User: What surface does this 69-residue minibinder cover on its target, a bacterial LpdD-like chaperone-like domain-containing protein?

Target: MTDYHYEKQVLGHRIAVNLHQIGEDWLAEISGGCRPHIGSVSVGTFVNGQVSLKKILLPEHRDDVIGDLFAAELSKSLQTTVTVVCGIHYELPGPEGIQQIIVCAKSLLQEISSEFSK

Starting binder: NKFEEFERKYGHDFGGFPRDMLKEALEIGDKKTIKYALATVKILYPDFSEKEKEQIKDLIKEAEEILNQ

The predicted pose of the binder on its target:
């Protein structure tokens, strides 16, 4: 199993992505903010040249906004199954804060995708 | 006040359930609360699935109409 770690600061806390290779497949953990948890599980599968998504949302959480993005994009770029567990919690970030969190997460995704496209 | 209670309920992470959040804001009817909810939904919208976009589009339109008064 191969492990990779990425992180970036936003709104006074870090968002971290840990990637673990399991055979040809990948498990990603996305955590961040002031109270990490698990809010969603997103699974991207690559079949017949297309990505298919499935997810489980835990009660009262919408971490799938970020989890689905990672699962879809990484499954496409790696052309295999990527399972993403996502738990990001920020206290009252407001609309502008949520935007900064999403931008930060997308920047991490771009960095990861760039490294793995080789 | 109602906005502070709304913010405490929905203001974490990614707004919980954006459709339910926007629907509750519309039921409250306060323009500040609706503006907050709509701004949050619009930031999240590009990353919604097509199903999620379809389920929330009428609520977005309703909110925009109220805020244009």
């Amino acid at each position: 199993m191969t492990d990779y770690h990425y992180e970036k600061q936003v709104l006074g806390h870090r968002i971290a992505v840990n990637l673990h290779q399991i055979g040809e497949d990948w498990l990603a953990e996305i955590s961040g903010g002031c109270r990490p948890h698990i809010g969603s599980v997103s699974v991207g599968t690559f079949v017949n040249g297309q990505v298919s998504l499935k997810k489980i949302l835990l009660p009262e959480h919408r971490d799938d906004v970020i989890g689905d993005l990672f699962a879809a994009e990484l499954s496409k770029s790696l052309q295999t199954t990527v399972t993403v567990v996502c738990g990001i919690h920020y206290e009252l970030p407001g609309p502008e804060g949520i935007q900064q969190i999403i931008v930060c997460a997308k920047s991490l995704l771009q960095e990861i995708s760039s490294e793995f496209s080789k | 006040n109602k906005f502070e209670e709304f913010e405490r309920k929905y203001g974490h992470d990614f707004g919980g359930f954006p459709r339910d959040m926007l629907k509750e804001a519309l039921e409250i009817g306060d323009k500040k609360t609706i503006k907050y909810a709509l701004a949050t939904v619009k930031i999240l919208y590009p990353d919604f699935s097509e199903k999620e976009k379809e389920q929330i589009k009428d609520l977005i339109k309703e909110a925009e109409e109220i805020l244009n008064q």

Reply: It covers a hydrophobic patch formed by the target's helical residues Val65, Ile66, Pro95, Ile98 and Ile101, along with a strand and loop running from Ile88 to Leu92. The target's charged Arg62, Asp63 and Lys106 border this surface. All structures and effects on binding described here are a prediction model's presumably reasonable estimates, not measurements.

User: What does the substitution E7A do?

Reply: Glu7, in the binder's first helix, only grazes target Leu92. Alanine is predicted to diminish binding. It still grazes Leu92, while binder Ile43 loses its contact with target Ile98, so the cost may be indirect.

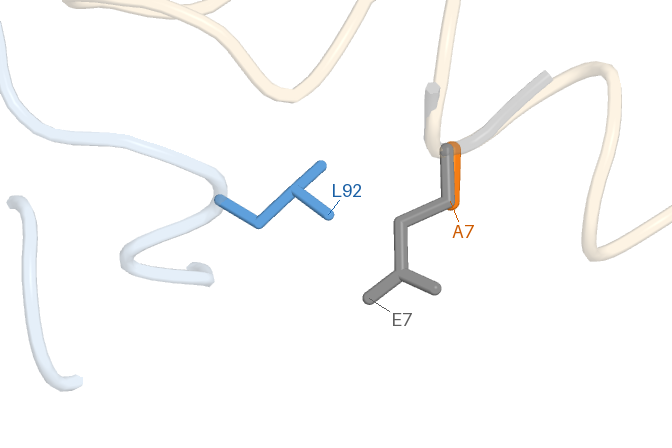
E7A is shown beside target Leu92, with the old side chain gray, the new one orange and the target's residues blue. The close-ups each come from a single predicted structure, whose polar contacts are dashed; the discussion ignores those that don't recur across predictions.

User: And E7Q, at that same light contact?

Reply: Predicted binding is about unchanged, so the starting design stays. Gln7 brushes target Leu92, and binder Phe14 gains contact with target Val65. Taken with alanine, this suggests that side-chain length or polarity matters more here than charge.

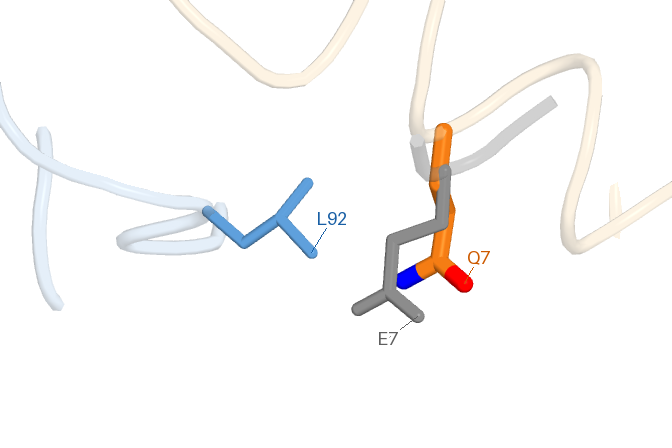
E7Q is shown with target Leu92.

User: What about D47Y?

Reply: Asp47, in the binder's third helix, forms a salt bridge with target Lys106. The variant is expected to be a stronger binder and becomes the best design so far. Tyr47 hydrogen-bonds to Lys106 and lies against it and target Val65 and Ile102. The ring probably covers hydrophobic surface that aspartate could not, outweighing the contacts lost by binder Phe14 with target Ile88 and by binder Ile43 with target Ile98.

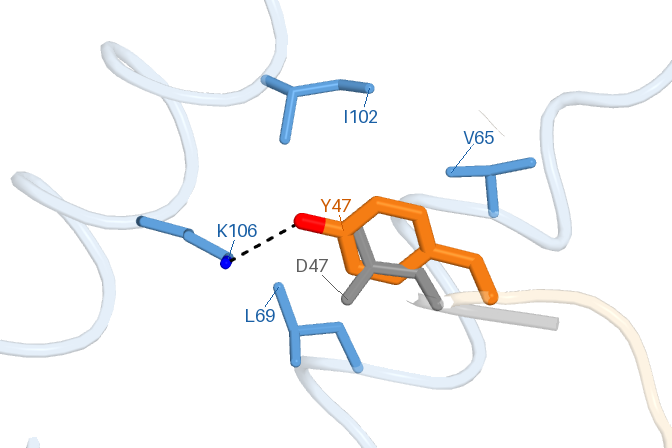
D47Y is shown among target Val65, Leu69, Ile102 and Lys106.

User: With Tyr47 in place, how does F48Y fare?

Reply: Phe48 sits in a binder loop and has no lasting contact with the target. Tyrosine is predicted to boost binding and is carried forward with Tyr47. It only skims target Arg62, but other contacts shift. Binder Phe17 leaves target Glu60 for Leu57 and Arg62, and binder Phe14 trades target Ile98 for Asp63. The added hydroxyl may help by changing how those rings are seated.

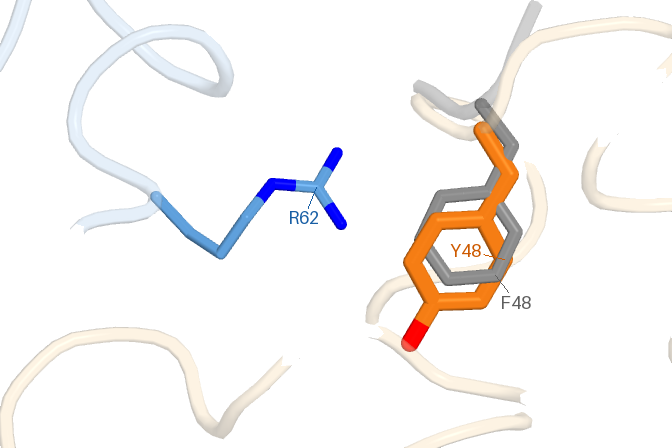
F48Y is shown near target Arg62.

User: What happens with D13F?

Reply: Asp13, in a binder loop, rests against target His89 and hydrogen-bonds to it and to the backbone of target Tyr90. The modelled interface holds about level, and the substitution is not kept. Phe13 instead meets target Ile88 and Ile101, so hydrophobic contact may roughly repay the lost hydrogen bonds.

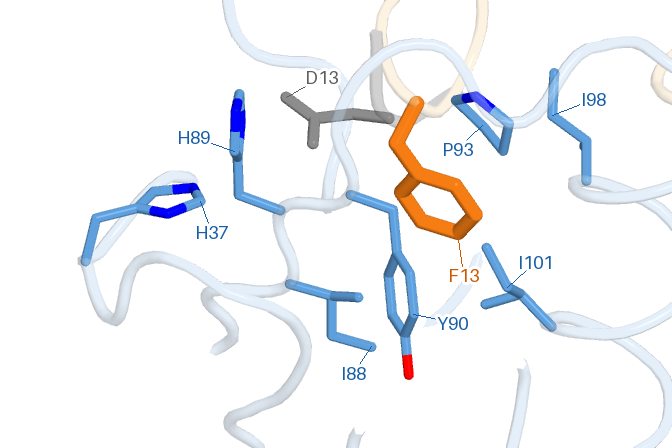
D13F is shown with target Ile88, His89, Tyr90 and Ile101.

User: How about L44F?

Reply: Leu44, in the binder's third helix, nestles against target Val65 and Ile98. The modelled interface deteriorates sharply compared with the best design so far. Phe44 touches the same pair, but binder Asp13 lets go of target His89, and binder Phe14 loses target Arg62 while gaining Pro93 and Ile98. The bulkier ring may force the neighboring loop into a poorer fit.

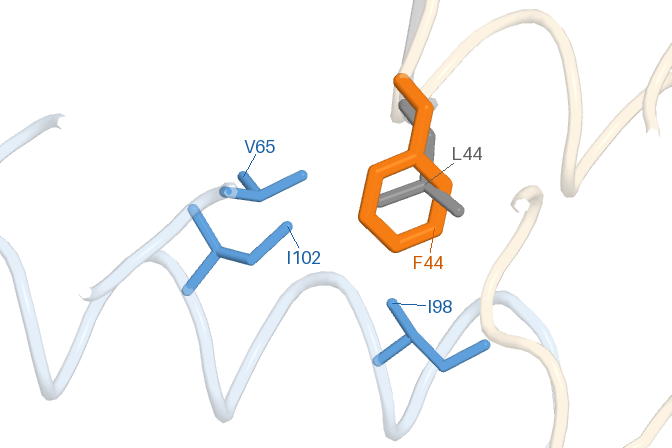
L44F is shown with target Val65, Ile98 and Ile102.

User: What does H12G change?

Reply: The binder's loop residue His12 lies against target His89, Glu91 and Leu92, with a hydrogen bond to the Leu92 backbone. By the model, the variant is about as likely to bind, and histidine stays. Gly12 makes only faint contact with target Tyr90 and Pro93, so the histidine side chain seems to contribute less than its contacts suggest.

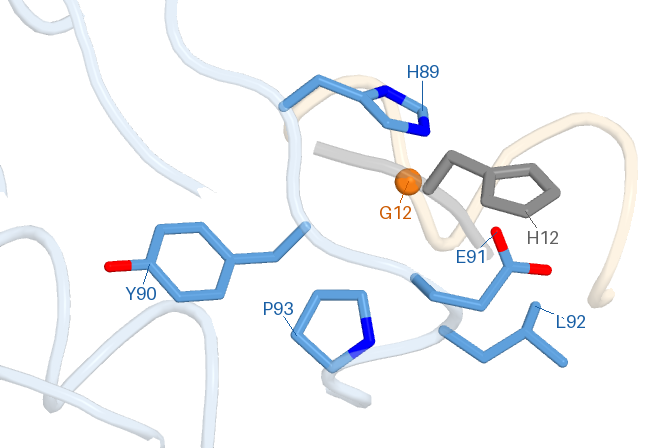
H12G is shown along the target stretch from His89 to Pro93.

User: And A39L?

Reply: Ala39, in the binder's third helix, sits against target Pro95. Expected binding is much the same, so alanine remains. Leucine touches that same proline, and its extra carbons apparently find nothing more to cover.

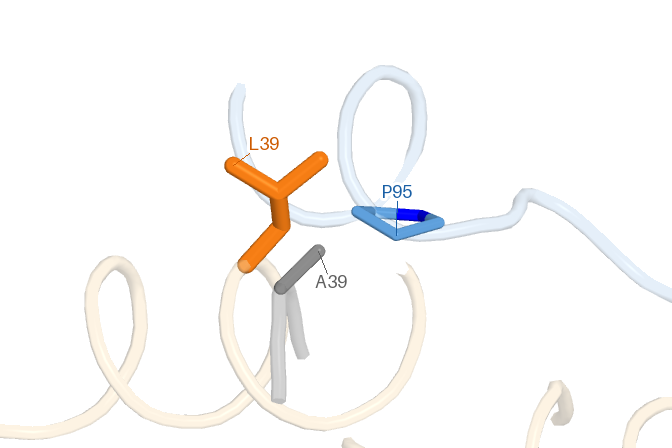
A39L is shown beside target Pro95.

User: What comes of G11I?

Reply: Gly11 ends the binder's first helix, lightly touching target Leu92, Pro93 and Gly94. Isoleucine leaves predicted binding about where it was and is not adopted. It settles against target Gly94, while binder Asp13 comes close to the like-charged target Asp63. Added packing and repulsion may cancel.

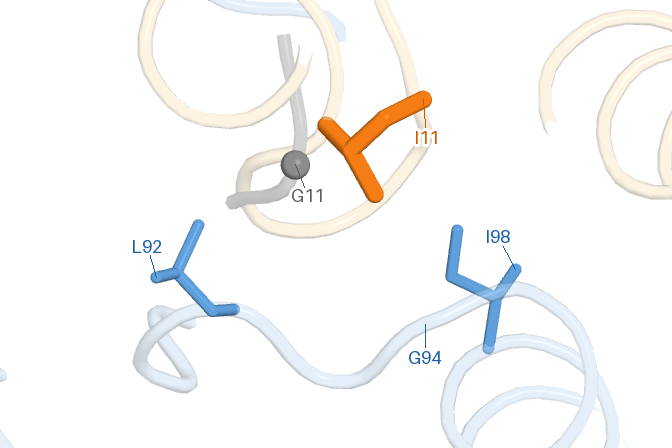
G11I is shown with target Leu92, Gly94 and Ile98.

User: How does P18W do?

Reply: Pro18, in the binder's second helix, just reaches target Arg62. This variant is expected to be a much weaker binder than the best design so far. Trp18 grazes target Ile98, which binder Phe14 and Thr40 now also contact. Binder Asp13 loses target His89, and Phe14 loses target Arg62. Replacing a compact, rigid proline with a large ring probably changes how the binder sits.

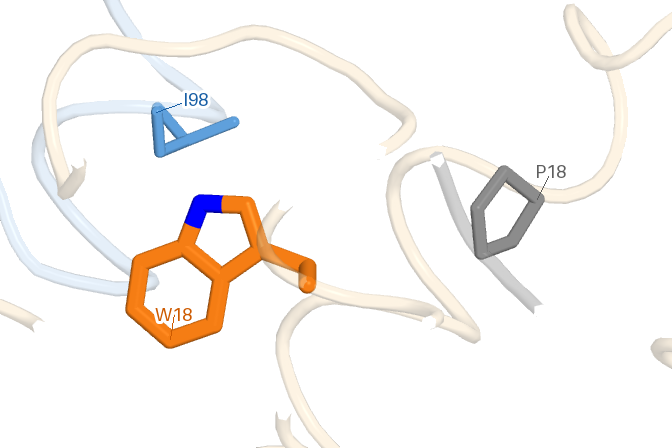
P18W is shown near target Ile98, with the old binder laid onto the new pose.

User: What about G16E?

Reply: Gly16, in a binder loop, has only a glancing contact with target Arg62. Predicted binding holds steady, so glycine stays. Glu16 lies against target His61 and Arg62, and binder Tyr48 closes on Arg62 too, but binder Phe17 loses target Leu57 and Arg62. This looks like an even exchange.

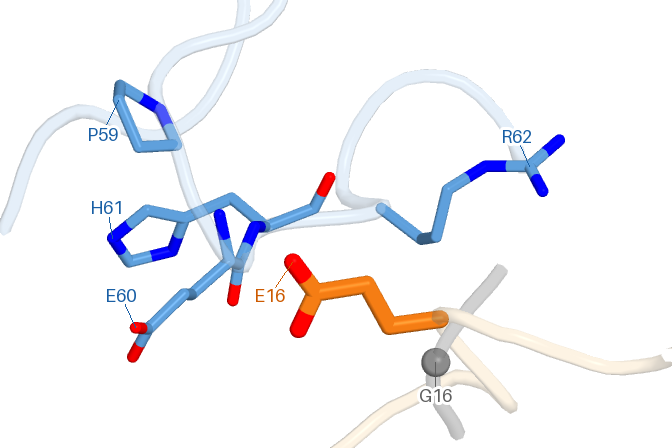
G16E is shown with target Pro59, Glu60, His61 and Arg62.

User: What does D13I do?

Reply: It removes the binder aspartate that hydrogen-bonds to target His89 and the Tyr90 backbone. The variant is expected to bind about as well as the best design so far and is set aside. Ile13 leans on target Ile88, and as with phenylalanine, nonpolar contact seems to make up for the polar bonds.

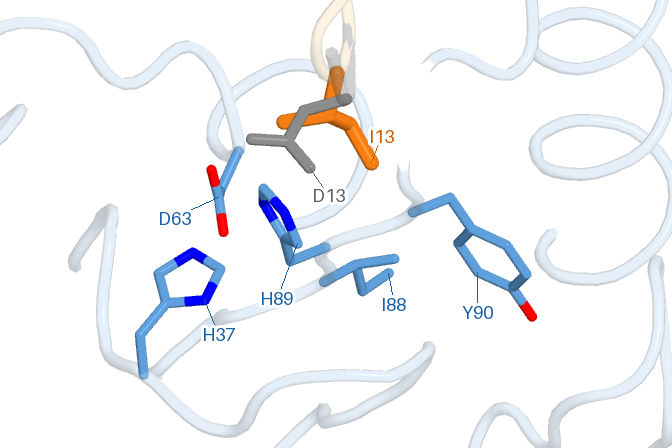
D13I is shown with target Ile88, His89 and Tyr90.

User: And G16W, at the binder glycine that skims target Arg62?

Reply: The modelled interface is about as good as before, and the substitution is not retained. Trp16 rests on target Glu60. There appears to be room for a large ring, but little to gain from placing it on this polar edge.

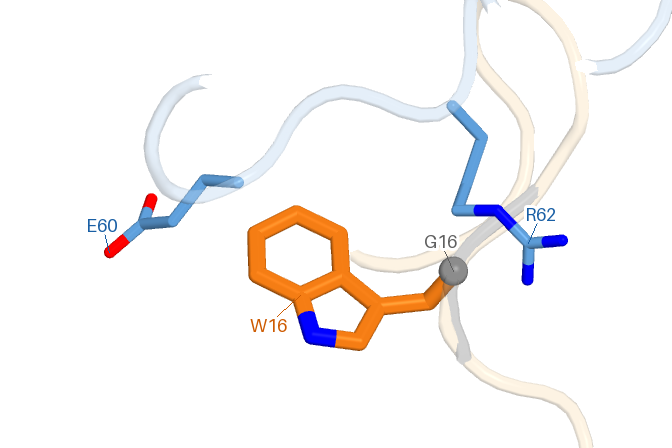
G16W is shown with target Glu60 and Arg62.

User: How does Y48A turn out?

Reply: Binder Tyr48 makes only light contact with target Arg62. With alanine, the design is less likely to bind, by the model. Ala48 has no stable target contact, binder Asp13 parts from target His89, and binder Phe14 exchanges target Arg62 for Ile98. The backbones of binder Gly15 and Gly16 gain hydrogen bonds to target Arg62 and Asp64, respectively, which evidently do not compensate. Tyrosine probably helps position the loop carrying Phe14.

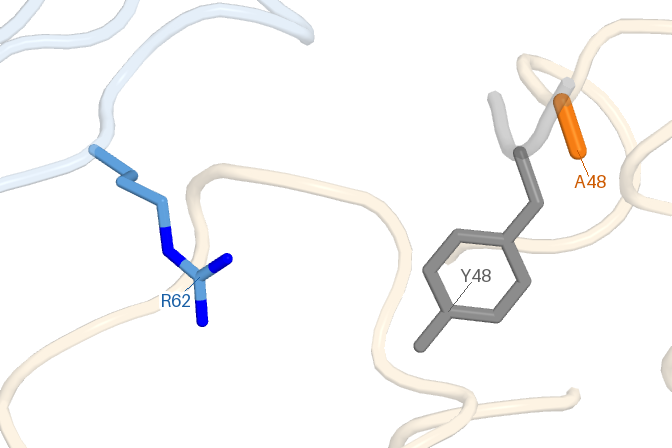
Y48A is shown near target Arg62.

User: What does G16K do at the binder glycine beside target Arg62?

Reply: Predicted binding is essentially unchanged, and glycine is kept. Lys16 contacts target Glu60 and Arg62 and hydrogen-bonds to the Glu60 backbone. Among other shifts, binder Phe17 leaves target Leu57 and Arg62 for Glu60, and binder Phe14 loses target Asp63. Since glutamate, tryptophan and lysine fare alike, neither charge nor size seems decisive here.

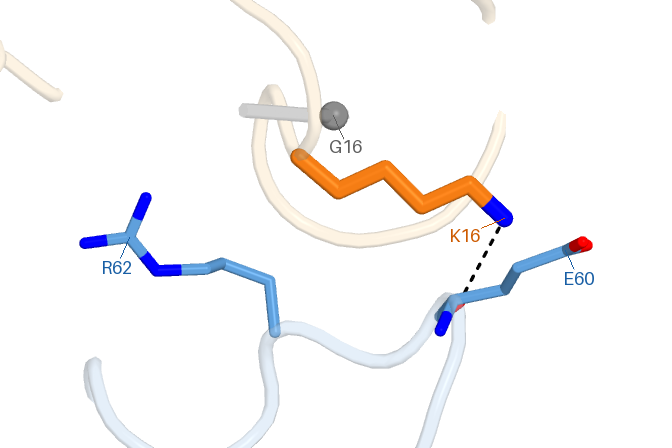
G16K is shown with target Glu60 and Arg62.

User: What about L44Y?

Reply: It replaces the binder leucine seated on target Val65 and Ile98. Tyrosine is predicted to diminish binding, so leucine stays. Tyr44 keeps both partners, and binder Tyr47 adds target Leu69, so the contacts alone do not explain the loss. Together with L44F, it suggests that a flat aromatic ring fits this spot less well than a smaller, branched chain.

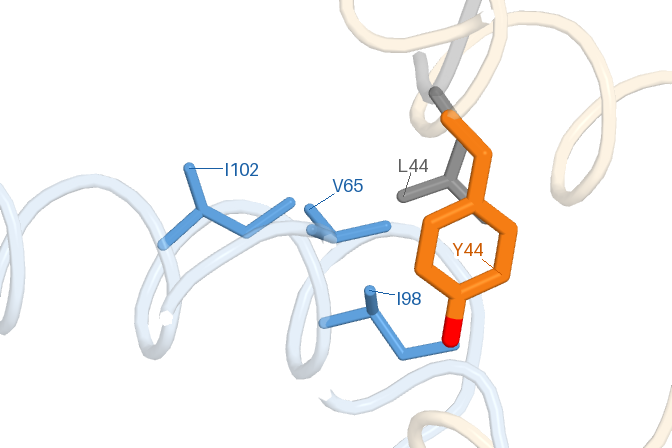
L44Y is shown with target Val65, Ile98 and Ile102.

User: How does H12R compare?

Reply: Binder His12 contacts target His89, Glu91 and Leu92, including the Leu92 backbone. Arginine makes no clear difference to expected binding and is not taken up. It merely brushes target Leu92 and Pro93, which again suggests that the histidine's contacts are dispensable in this setting.

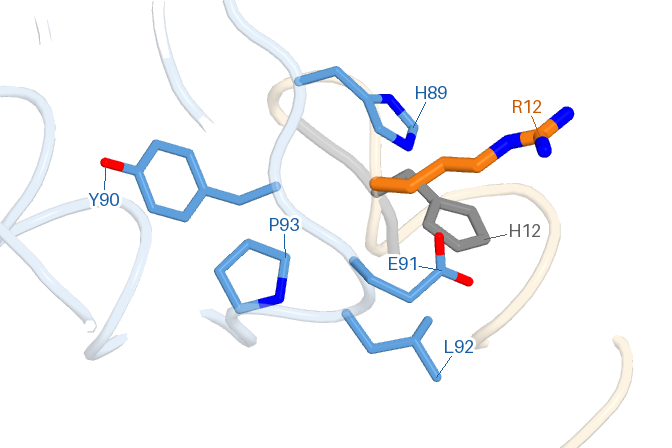
H12R is shown along target residues His89 to Pro93.

User: What happens with D13S?

Reply: Binder Asp13 holds target His89 and the Tyr90 backbone through hydrogen bonds. Serine is predicted to boost binding, making this the best design so far. Ser13 hydrogen-bonds to the backbones of target Ile88 and Tyr90, and its own backbone pairs with that of Tyr90. Binder Gly11 gains a backbone-to-backbone bond with target Leu92, and binder His12 a hydrogen bond to target Glu91. A small, neutral hydroxyl probably lets the loop lie closely along the target's backbone, with bonds that phenylalanine and isoleucine side chains cannot offer.

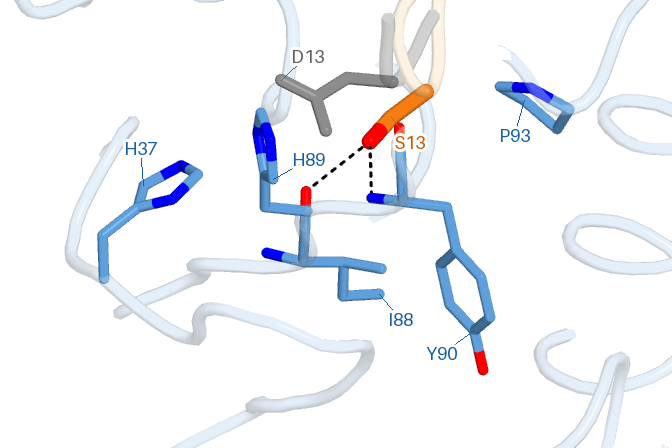
D13S is shown with target His37, Ile88, His89, Tyr90 and Pro93.

User: Which design is best overall?

Reply: The variant D13S+D47Y+F48Y is expected to be a far stronger binder than the start, and its interface is predicted with confidence.

Its sequence is: NKFEEFERKYGHSFGGFPRDMLKEALEIGDKKTIKYALATVKILYPYYSEKEKEQIKDLIKEAEEILNQ

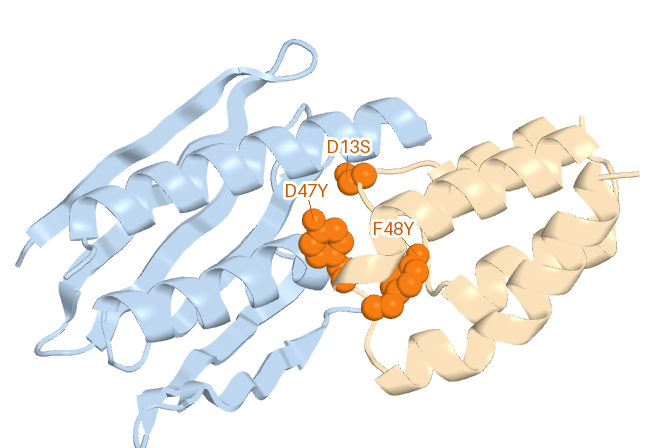
The whole complex is shown with the target pale blue, the binder pale orange and the side chains of D13S+D47Y+F48Y as orange spheres.

User: What does this target want from a binder?

Reply: The predictions favor a hydrophobic center with polar bonds around it. Binder Phe14 lies among target Val65, Ile66, Ile88 and Ile101, while binder Tyr36, Ala39 and Ile43 gather around target Pro95. Binder Phe17 rests on target Leu57 and Arg62, and binder Glu52 forms a salt bridge with that arginine. Of these binder residues only Ala39 is varied, so the others' roles rest on modelled contacts alone.

At the binder positions that are compared, the predictions favor a small hydrogen-bonding serine at 13 for the target's backbone, and an aliphatic leucine at 44. They favor tyrosine at 47, where it covers target Val65 and Ile102 while bonding to Lys106, and at 48, where it seems to help indirectly.

They argue against aromatic rings at binder position 44, tryptophan in place of Pro18, and alanine at 7 or 48. Binder positions 11, 12, 16 and 39 tolerate the substitutions tried without predicted gain, so an added contact is not enough by itself to make a better design.